Side-Chain Substitutions in a Minibinder Against a DUF4303 Protein

A surface rich in carboxylates poses a problem for a binder, because each charge it covers loses water and needs a new partner. The site considered here, on a DUF4303 domain-containing protein from Gammaproteobacteria, combines acidic helices with loops bearing serine, glycine and tyrosine. The binder has 63 residues, arranged mainly in two helices. All structures and binding effects below, however plausible, are computed and not measured.

The target sequence is MSFQKLQQKIVAAGKKAFPAIRAQHPDEQFYFFGLYTSGSYSYVTPTCSTYQGLKEVVEAYQTEAYFAAMPKDELVKSLKWSPCDSPLHTEGEDYFEELDAELLFIDEELDRLYSGKPDEKEVDAFVHQIENCLIQAMKELDAAGVFGTPEERAQVTLGIMMGDQSTEDRIRFVKALNPPDLAEQFVLDQAEF

The starting binder is KYERRIARLEALIAKFQEYLKNPGLLPKYRRILESDIEQFRKLIVKNQVKAEAARRAARGGSS

Computed backbone of the complex, before any changes:
């Protein structure tokens, strides 16, 4: 049970999932692919977003008077980088089912680290190992071309996301995974809500 | 498969609620665990909806 094995399993799952997702939506323009997880890393699933899906979710929100009264560009910004709101959120998750067994060593270590008096340095060091594993897995997938042709990749942002994620953390992941121009645009899109 | 996912999420919630009883838990880890529990509850609902839809399809989609 190791981070190297977990990384290999994520890459193997992603090599199946992301091309299948793209093939199932050939008429859509993707702008985000990522891994979605929790703050305790209890699961890892794919997530993705398309401009067509964004239009759908914006229109769905606008059926409520509060959101219908909101400036449309403000609503779009708030939804664009919200994976949970994407119609394609967790699509491809069946390819990731076998990861549950590989995540058990993380569950066991967090159980130990959270028992008694947690040592913040020890917890943070372990979390950084998990984050590096996810980053390296996404980098391997990117190098394998699963996110499209070079032209398509230039229009897609990669990330690692979770509920209740700080803006600082989501920017850090995007900067680690993307060319500077895509990362800079992502930073601009995070400005206020 | 949906039932297995629901059972795992329920077990995680119970485990995290036990961690939250630890008075030595730093506030930032308490916030992470509380946020995760809320997200797990949302995922349980999502999988319950998927499980019901799958049961309806297995019955031939009768109305």
């Amino acid at each position: 049970m190791s981070f190297q094995k977990l990384q290999q399993k994520i890459v193997a799952a992603g090599k199946k999932a992301f091309p299948a997702i793209r093939a199932q939506h050939p008429d859509e323009q993707f702008y985000f692919f990522g891994l979605y997880t929790s703050g305790s890393y209890s699961y890892v699933t794919p997530t993705c977003s398309t401009y067509q899906g964004l239009k759908e979710v914006v229109e769905a929100y606008q059926t409520e008077a509060y959101f219908a009264a909101m400036p449309k560009d403000e609503l779009v910004k708030s939804l664009k980088w919200s994976p949970c709101d994407s119609p394609l959120h967790t699509e491809g998750e069946d390819y990731f089912e076998e990861l549950d067994a590989e995540l058990l060593f993380i569950d066991e270590e967090l159980d130990r680290l959270y028992s008694g008096k947690p040592d913040e340095k020890e917890v943070d060091a372990f979390v950084h190992q998990i984050e590096n594993c996810l980053i390296q897995a996404m980098k391997e997938l990117d190098a394998a071309g699963v996110f499209g042709t070079p032209e398509e990749r230039a229009q897609v942002t990669l990330g690692i996301m979770m509920g209740d994620q700080s803006t600082e953390d989501r920017i850090r992941f995007v900067k680690a995974l993307n060319p500077p121009d895509l990362a800079e645009q992502f930073v601009l899109d995070q400005a206020e809500f | 498969k949906y039932e297995r996912r629901i059972a795992r999420l329920e077990a995680l919630i119970a485990k995290f609620q036990e961690y939250l009883k630890n008075p030595g838990l730093l506030p930032k880890y308490r916030r992470i665990l509380e946020s995760d529990i809320e997200q797990f509850r949302k995922l349980i609902v999502k999988n319950q909806v998927k499980a019901e839809a799958a049961r309806r399809a297995a019955r031939g989609g009768s109305s």

Each design is compared with the baseline, the best binder up to that point. Substituted residues belong to the binder, and their contact partners to the target.

1. Y29E replaces a tyrosine in the second helix, whose partners are unknown because the starting binder cannot be placed reliably on the target. Predicted binding is about the same, and the baseline stands. The glutamate variant cannot be placed either, so the comparison says little about this position.

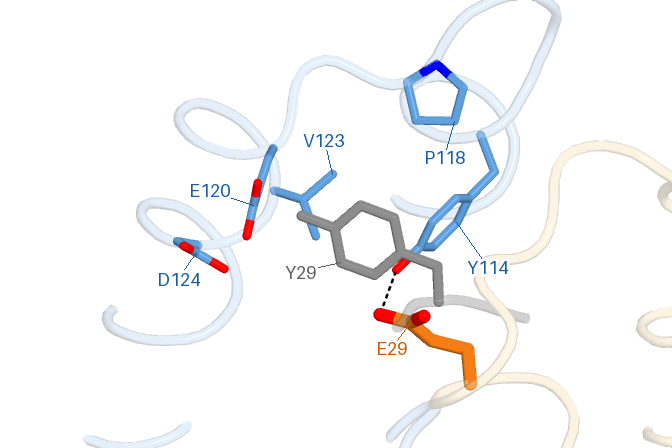
Y29E near target Tyr114, Pro118 and Glu120, with the old side chain in gray, the new in orange and target residues in blue. The close-ups each come from a single predicted structure, whose polar contacts are dashed; the text counts only contacts that most of the models share.

2. F16H exchanges a first-helix phenylalanine, likewise without assignable contacts. The design is predicted to bind better and becomes the baseline. A defined complex emerges, in which His16 hydrogen-bonds to target Ser40. Imidazole keeps a flat ring while adding polar nitrogens, which probably suits this serine-bearing loop better than a phenyl group does.

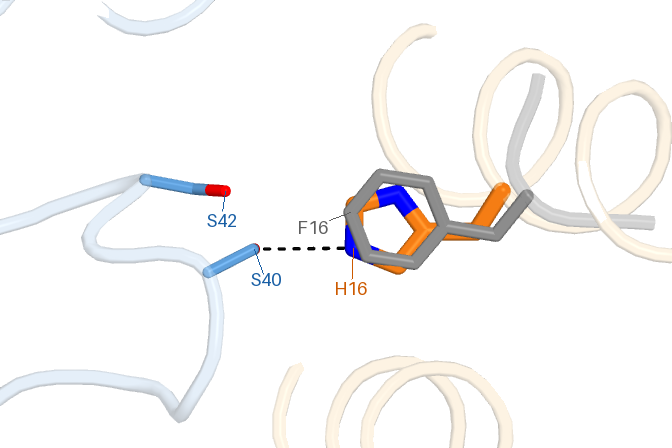
F16H with target Ser40 and Ser42.

3. K1M+L12A+Y19K alters the N-terminus and first helix. Lys1 pairs with target Asp94, Leu12 rests against Ser42, and Tyr19 hydrogen-bonds to Asp111 while lying against it and Tyr114. The prediction shows no appreciable change, and the baseline is kept. Met1 and Ala12 find no lasting partners, whereas Lys19 forms salt bridges to target Asp107 and Asp111. The binder shifts, its Arg8 gaining an ion pair with target Glu97 as its Arg5 loses one. Gains and losses may roughly cancel.

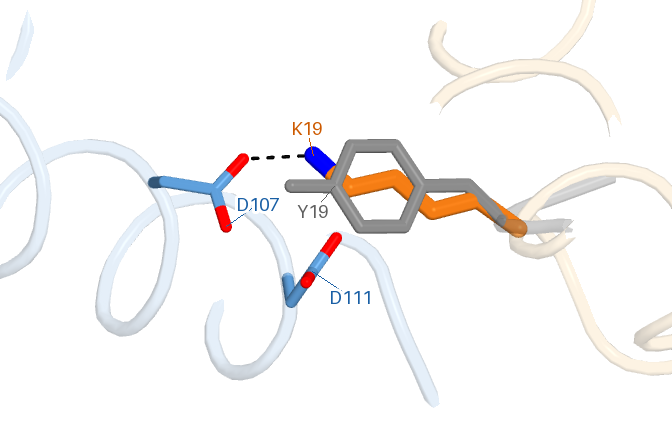
Y19K with target Asp107 and Asp111, the old binder overlaid on the new pose.

4. K28T+Y29V+K50F modifies the second helix. Lys28 forms salt bridges with target Glu120 and Asp124, Tyr29 lies against Tyr114, Pro118, Glu120 and Val123, and Lys50 pairs with Glu93. This design is predicted to bind far worse and is discarded. No reliable arrangement of the complex remains. Removing two cations and a broad aromatic surface could explain the loss, although the individual shares are unknown.

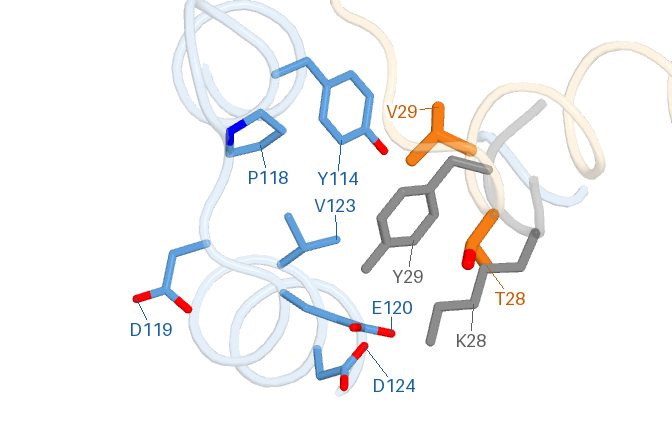
Y29V and K28T with target Tyr114, Pro118, Glu120, Val123 and Asp124.

5. R8N+Y19I+S35F involves both helices. Arg8 pairs with target Asp100 and Asp107 and hydrogen-bonds to the Ser42 backbone, Tyr19 contacts Asp111 and Tyr114, and Ser35 touches Asp164. The result is predicted to bind worse and is not retained. Its position on the target is uncertain. Asparagine lacks arginine's charge and reach, isoleucine cannot hydrogen-bond to a carboxylate, and phenylalanine brings nonpolar bulk near another, so any of them might contribute.

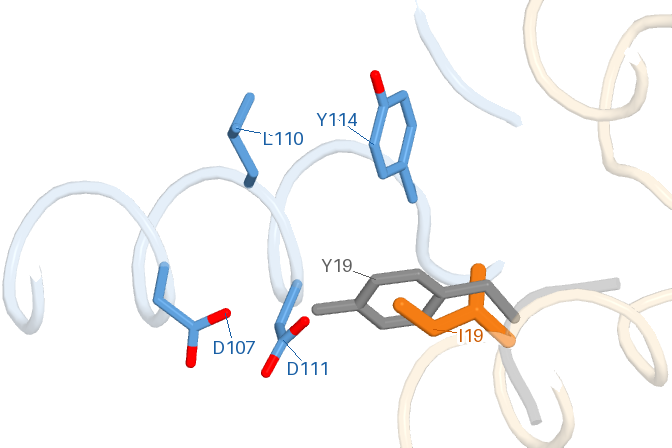
Y19I with target Asp107, Leu110, Asp111 and Tyr114.

6. Y19K alone replaces the tyrosine that engages target Asp111 and Tyr114. The design is predicted to bind about as well as the baseline, which stays. Lys19 again bridges Asp107 and Asp111, and the binder shifts. Its Tyr29 now hydrogen-bonds to target Asp111, but its Lys1 and Arg5 lose salt bridges to Asp94 and Glu97. Charge pairing gained at one end of the helix seems to be paid for at the other.

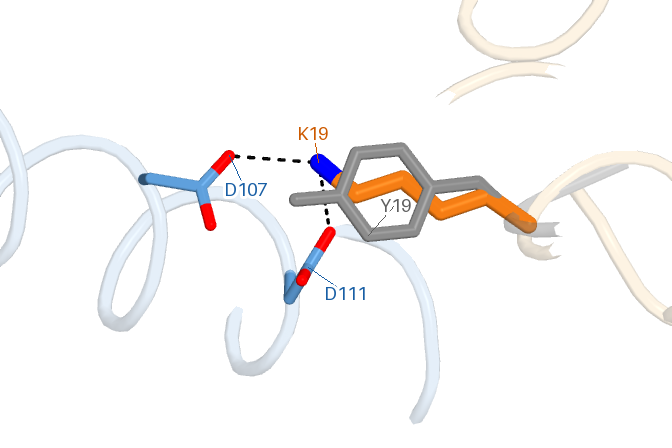
Y19K with target Asp107 and Asp111, the old binder superposed on the new pose.

7. K46R changes a second-helix lysine that hydrogen-bonds to target Thr90 and the backbone of His89. Predicted binding is essentially unchanged, as is the baseline. Arg46 keeps the backbone bond but not the one to Thr90, suggesting that either long donor can serve this loop.

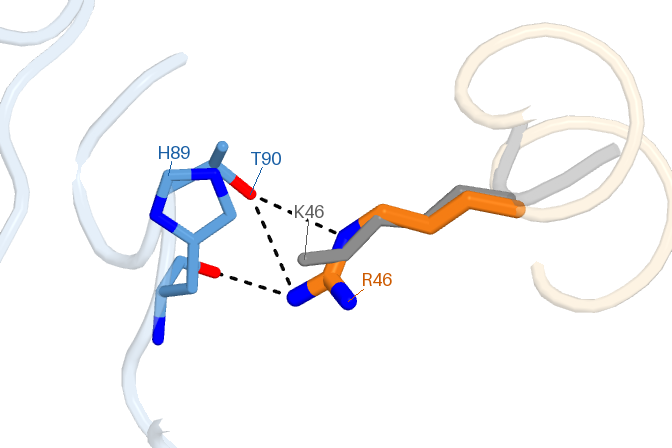
K46R with target His89 and Thr90.

8. R8K+K15R+H16F alters the first helix, where Arg8 engages target Ser42, Asp100 and Asp107, Lys15 pairs with Asp111, and His16 bonds to Ser40. The combination is predicted to bind worse and is dropped. The complex is again poorly defined. Restoring Phe16 undoes the gain-producing substitution of design 2 and is a likely cause, but the effects of the two charge-conserving exchanges cannot be separated from it.

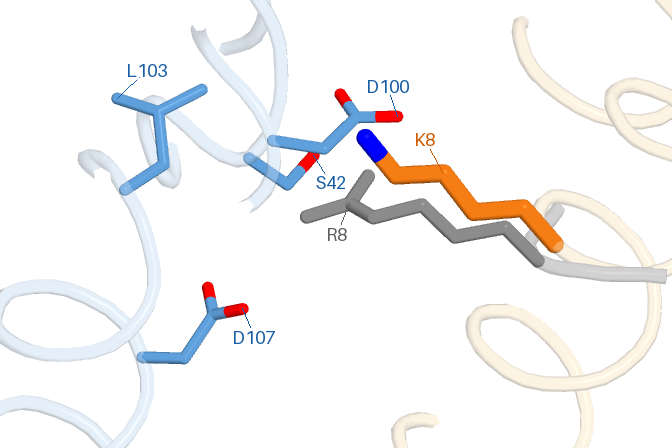
R8K with target Ser42, Asp100, Leu103 and Asp107.

9. K1Y+L25F+K28R replaces Lys1, paired with target Asp94; Leu25, which touches Tyr114 from the loop between the helices; and Lys28, paired with Glu120 and Asp124. The binder is predicted to bind worse, so the baseline holds. No dependable model shows the new contacts. Because design 3 tolerates the loss of the Lys1 charge, that loss alone seems an insufficient explanation, and the cause remains open.

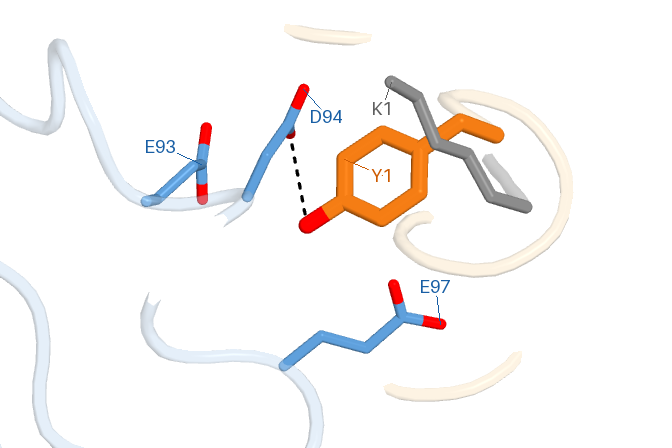
K1Y with target Glu93, Asp94 and Glu97.

10. R5N+Y19K+L26S replaces Arg5, which pairs with target Glu93, Asp94 and Glu97; Tyr19, beside Asp111 and Tyr114; and the loop residue Leu26, which only grazes Glu120. This design is predicted to bind better, and all three substitutions enter the baseline. In a shifted pose, Asn5 hydrogen-bonds to target Glu93, Lys19 bridges Asp107 and Asp111, and Ser26 meets Pro118. Binder Tyr29 also bonds to Asp111. Since Y19K alone is neutral, the gain presumably requires at least one of its companions, whose smaller side chains may accommodate the shift.

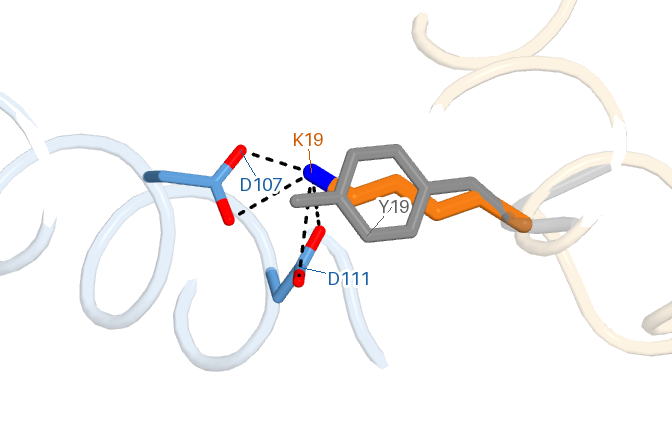
Y19K with target Asp107 and Asp111, the old binder laid over the new pose.

11. K15R exchanges a first-helix lysine that now pairs with target Asp107. With this single substitution the binder is predicted to bind far better, and it becomes the baseline. Arg15 keeps the same salt bridge. Elsewhere, binder Arg8 gains contact with target Tyr43 and a hydrogen bond to the Glu93 backbone, and binder Leu43 reaches target Thr90, while binder Asn5 loses its hydrogen bond. Guanidinium can grip a carboxylate through two nitrogens and may seat the helix better, although the contacts only partly explain so large an effect.

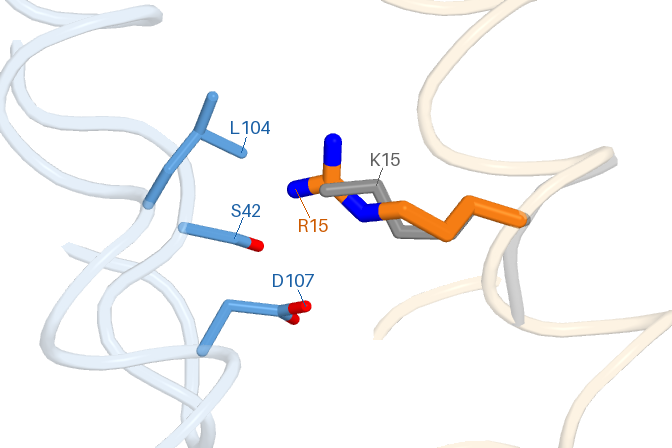
K15R with target Ser42, Leu104 and Asp107.

12. Y29A+I32A+N47H changes the second helix. Tyr29 covers target Leu110, Asp111 and Tyr114 and hydrogen-bonds to Asp111, Ile32 lies against Gly39 and Ser40, and Asn47 bonds to Glu93. The design is predicted to bind far worse and is set aside. It can no longer be positioned with confidence. The alanines probably remove important contact surface, though His47 may share responsibility.

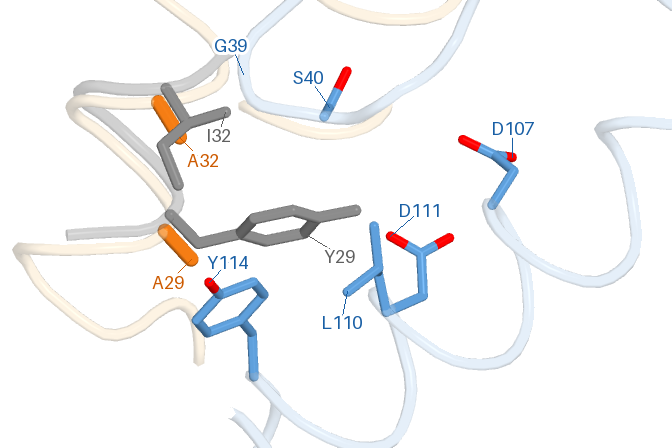
Y29A and I32A with target Gly39, Ser40, Leu110, Asp111 and Tyr114.

13. H16L+Y29F+K46R replaces three hydrogen-bond donors: His16 to target Ser40, Tyr29 to Asp111, and Lys46 to the Ser86 backbone. The variant is predicted to bind worse, leaving the baseline in place. Leu16 merely brushes Ser40 and Ser42, Phe29 still meets Leu110 and Tyr114 but loses Asp111, and Arg46 bonds to the backbone of Ser86, Pro87 and His89. The missing polar groups at binder positions 16 and 29 are the likelier causes.

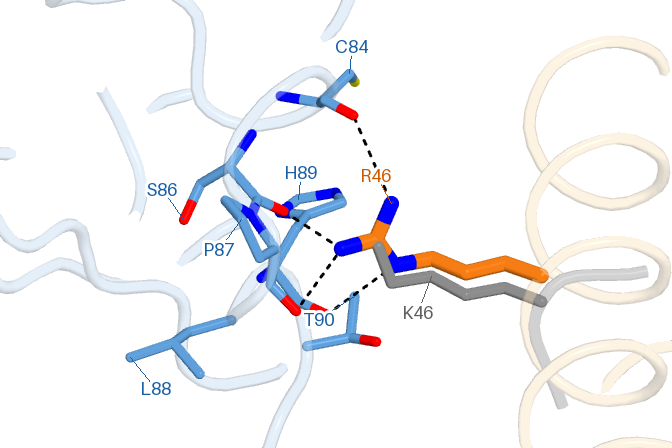
K46R with the target loop from Cys84 to Thr90.

14. K46R alone replaces the lysine that now bonds to the target's Ser86 backbone and leans on His89. No real difference in binding is predicted, and Lys46 is kept. Arg46 retains both contacts and adds a bond to the Cys84 backbone, while binder Ser35 gains one to target Asp164. These exposed bonds may simply replace bonds to water. The result also points to H16L, Y29F or both as the source of the loss in design 13.

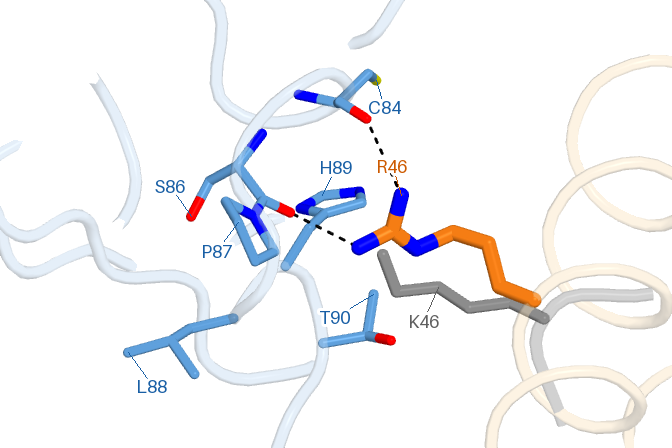
K46R with target Cys84, Ser86, Pro87 and His89.

15. N5Y replaces the first-helix asparagine resting against target Glu93. This substitution is predicted to bind far worse and is not adopted. Tyr5 still touches Glu93, but binder Arg8 trades its bond to that residue's backbone for a salt bridge to its side chain, and both Arg8 and binder Leu9 lose contact with target Tyr43. A rigid ring may pry this end of the helix from the target in a way that neither asparagine nor the flexible original arginine does.

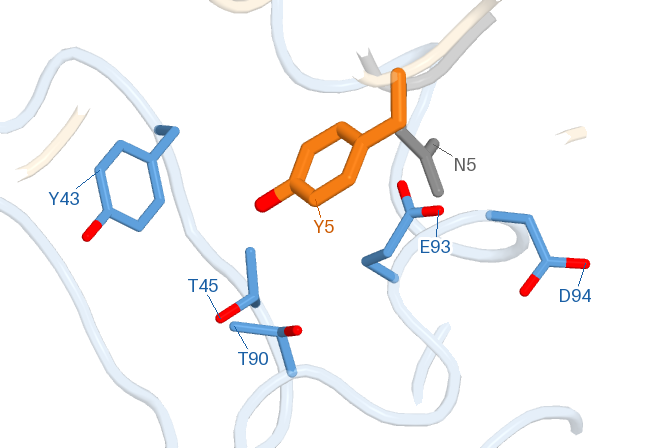
N5Y with target Tyr43, Thr90, Glu93 and Asp94.

The best binder overall is design 11, carrying R5N+K15R+F16H+Y19K+L26S. It is predicted to bind far better than the starting binder, and its interface is modelled with confidence.

Its sequence is KYERNIARLEALIARHQEKLKNPGLSPKYRRILESDIEQFRKLIVKNQVKAEAARRAARGGSS

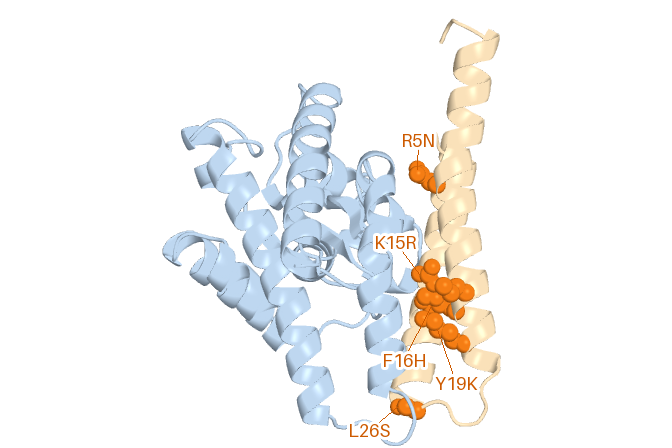
The final complex, with the target in pale blue, the binder in pale orange and side chains that differ from the start as orange spheres.

The predictions favor a first helix that lines the target's acidic stripe with cations: binder Arg4 at Glu97, Arg8 at Asp100, Arg15 at Asp107, and Lys19 at Asp107 and Asp111. Arginine at binder position 15 and a polar ring at position 16, facing target Ser40, have the clearest support, since each improves predicted binding by itself. The models also place binder Leu9, Leu12, Phe40 and Leu43 around target Tyr43, binder Ile32 and Asp36 against target Gly39 and Ser40, and binder Asn47 at target Glu93, although none is tested singly. Tyrosine appears to suit binder position 29, offering a ring to target Leu110 and Tyr114 and a hydroxyl to Asp111, while position 46 accepts lysine or arginine. The predictions argue against tyrosine at binder position 5 and a purely nonpolar residue at 16, and, less directly, against trimming the side chains at 29 and 32.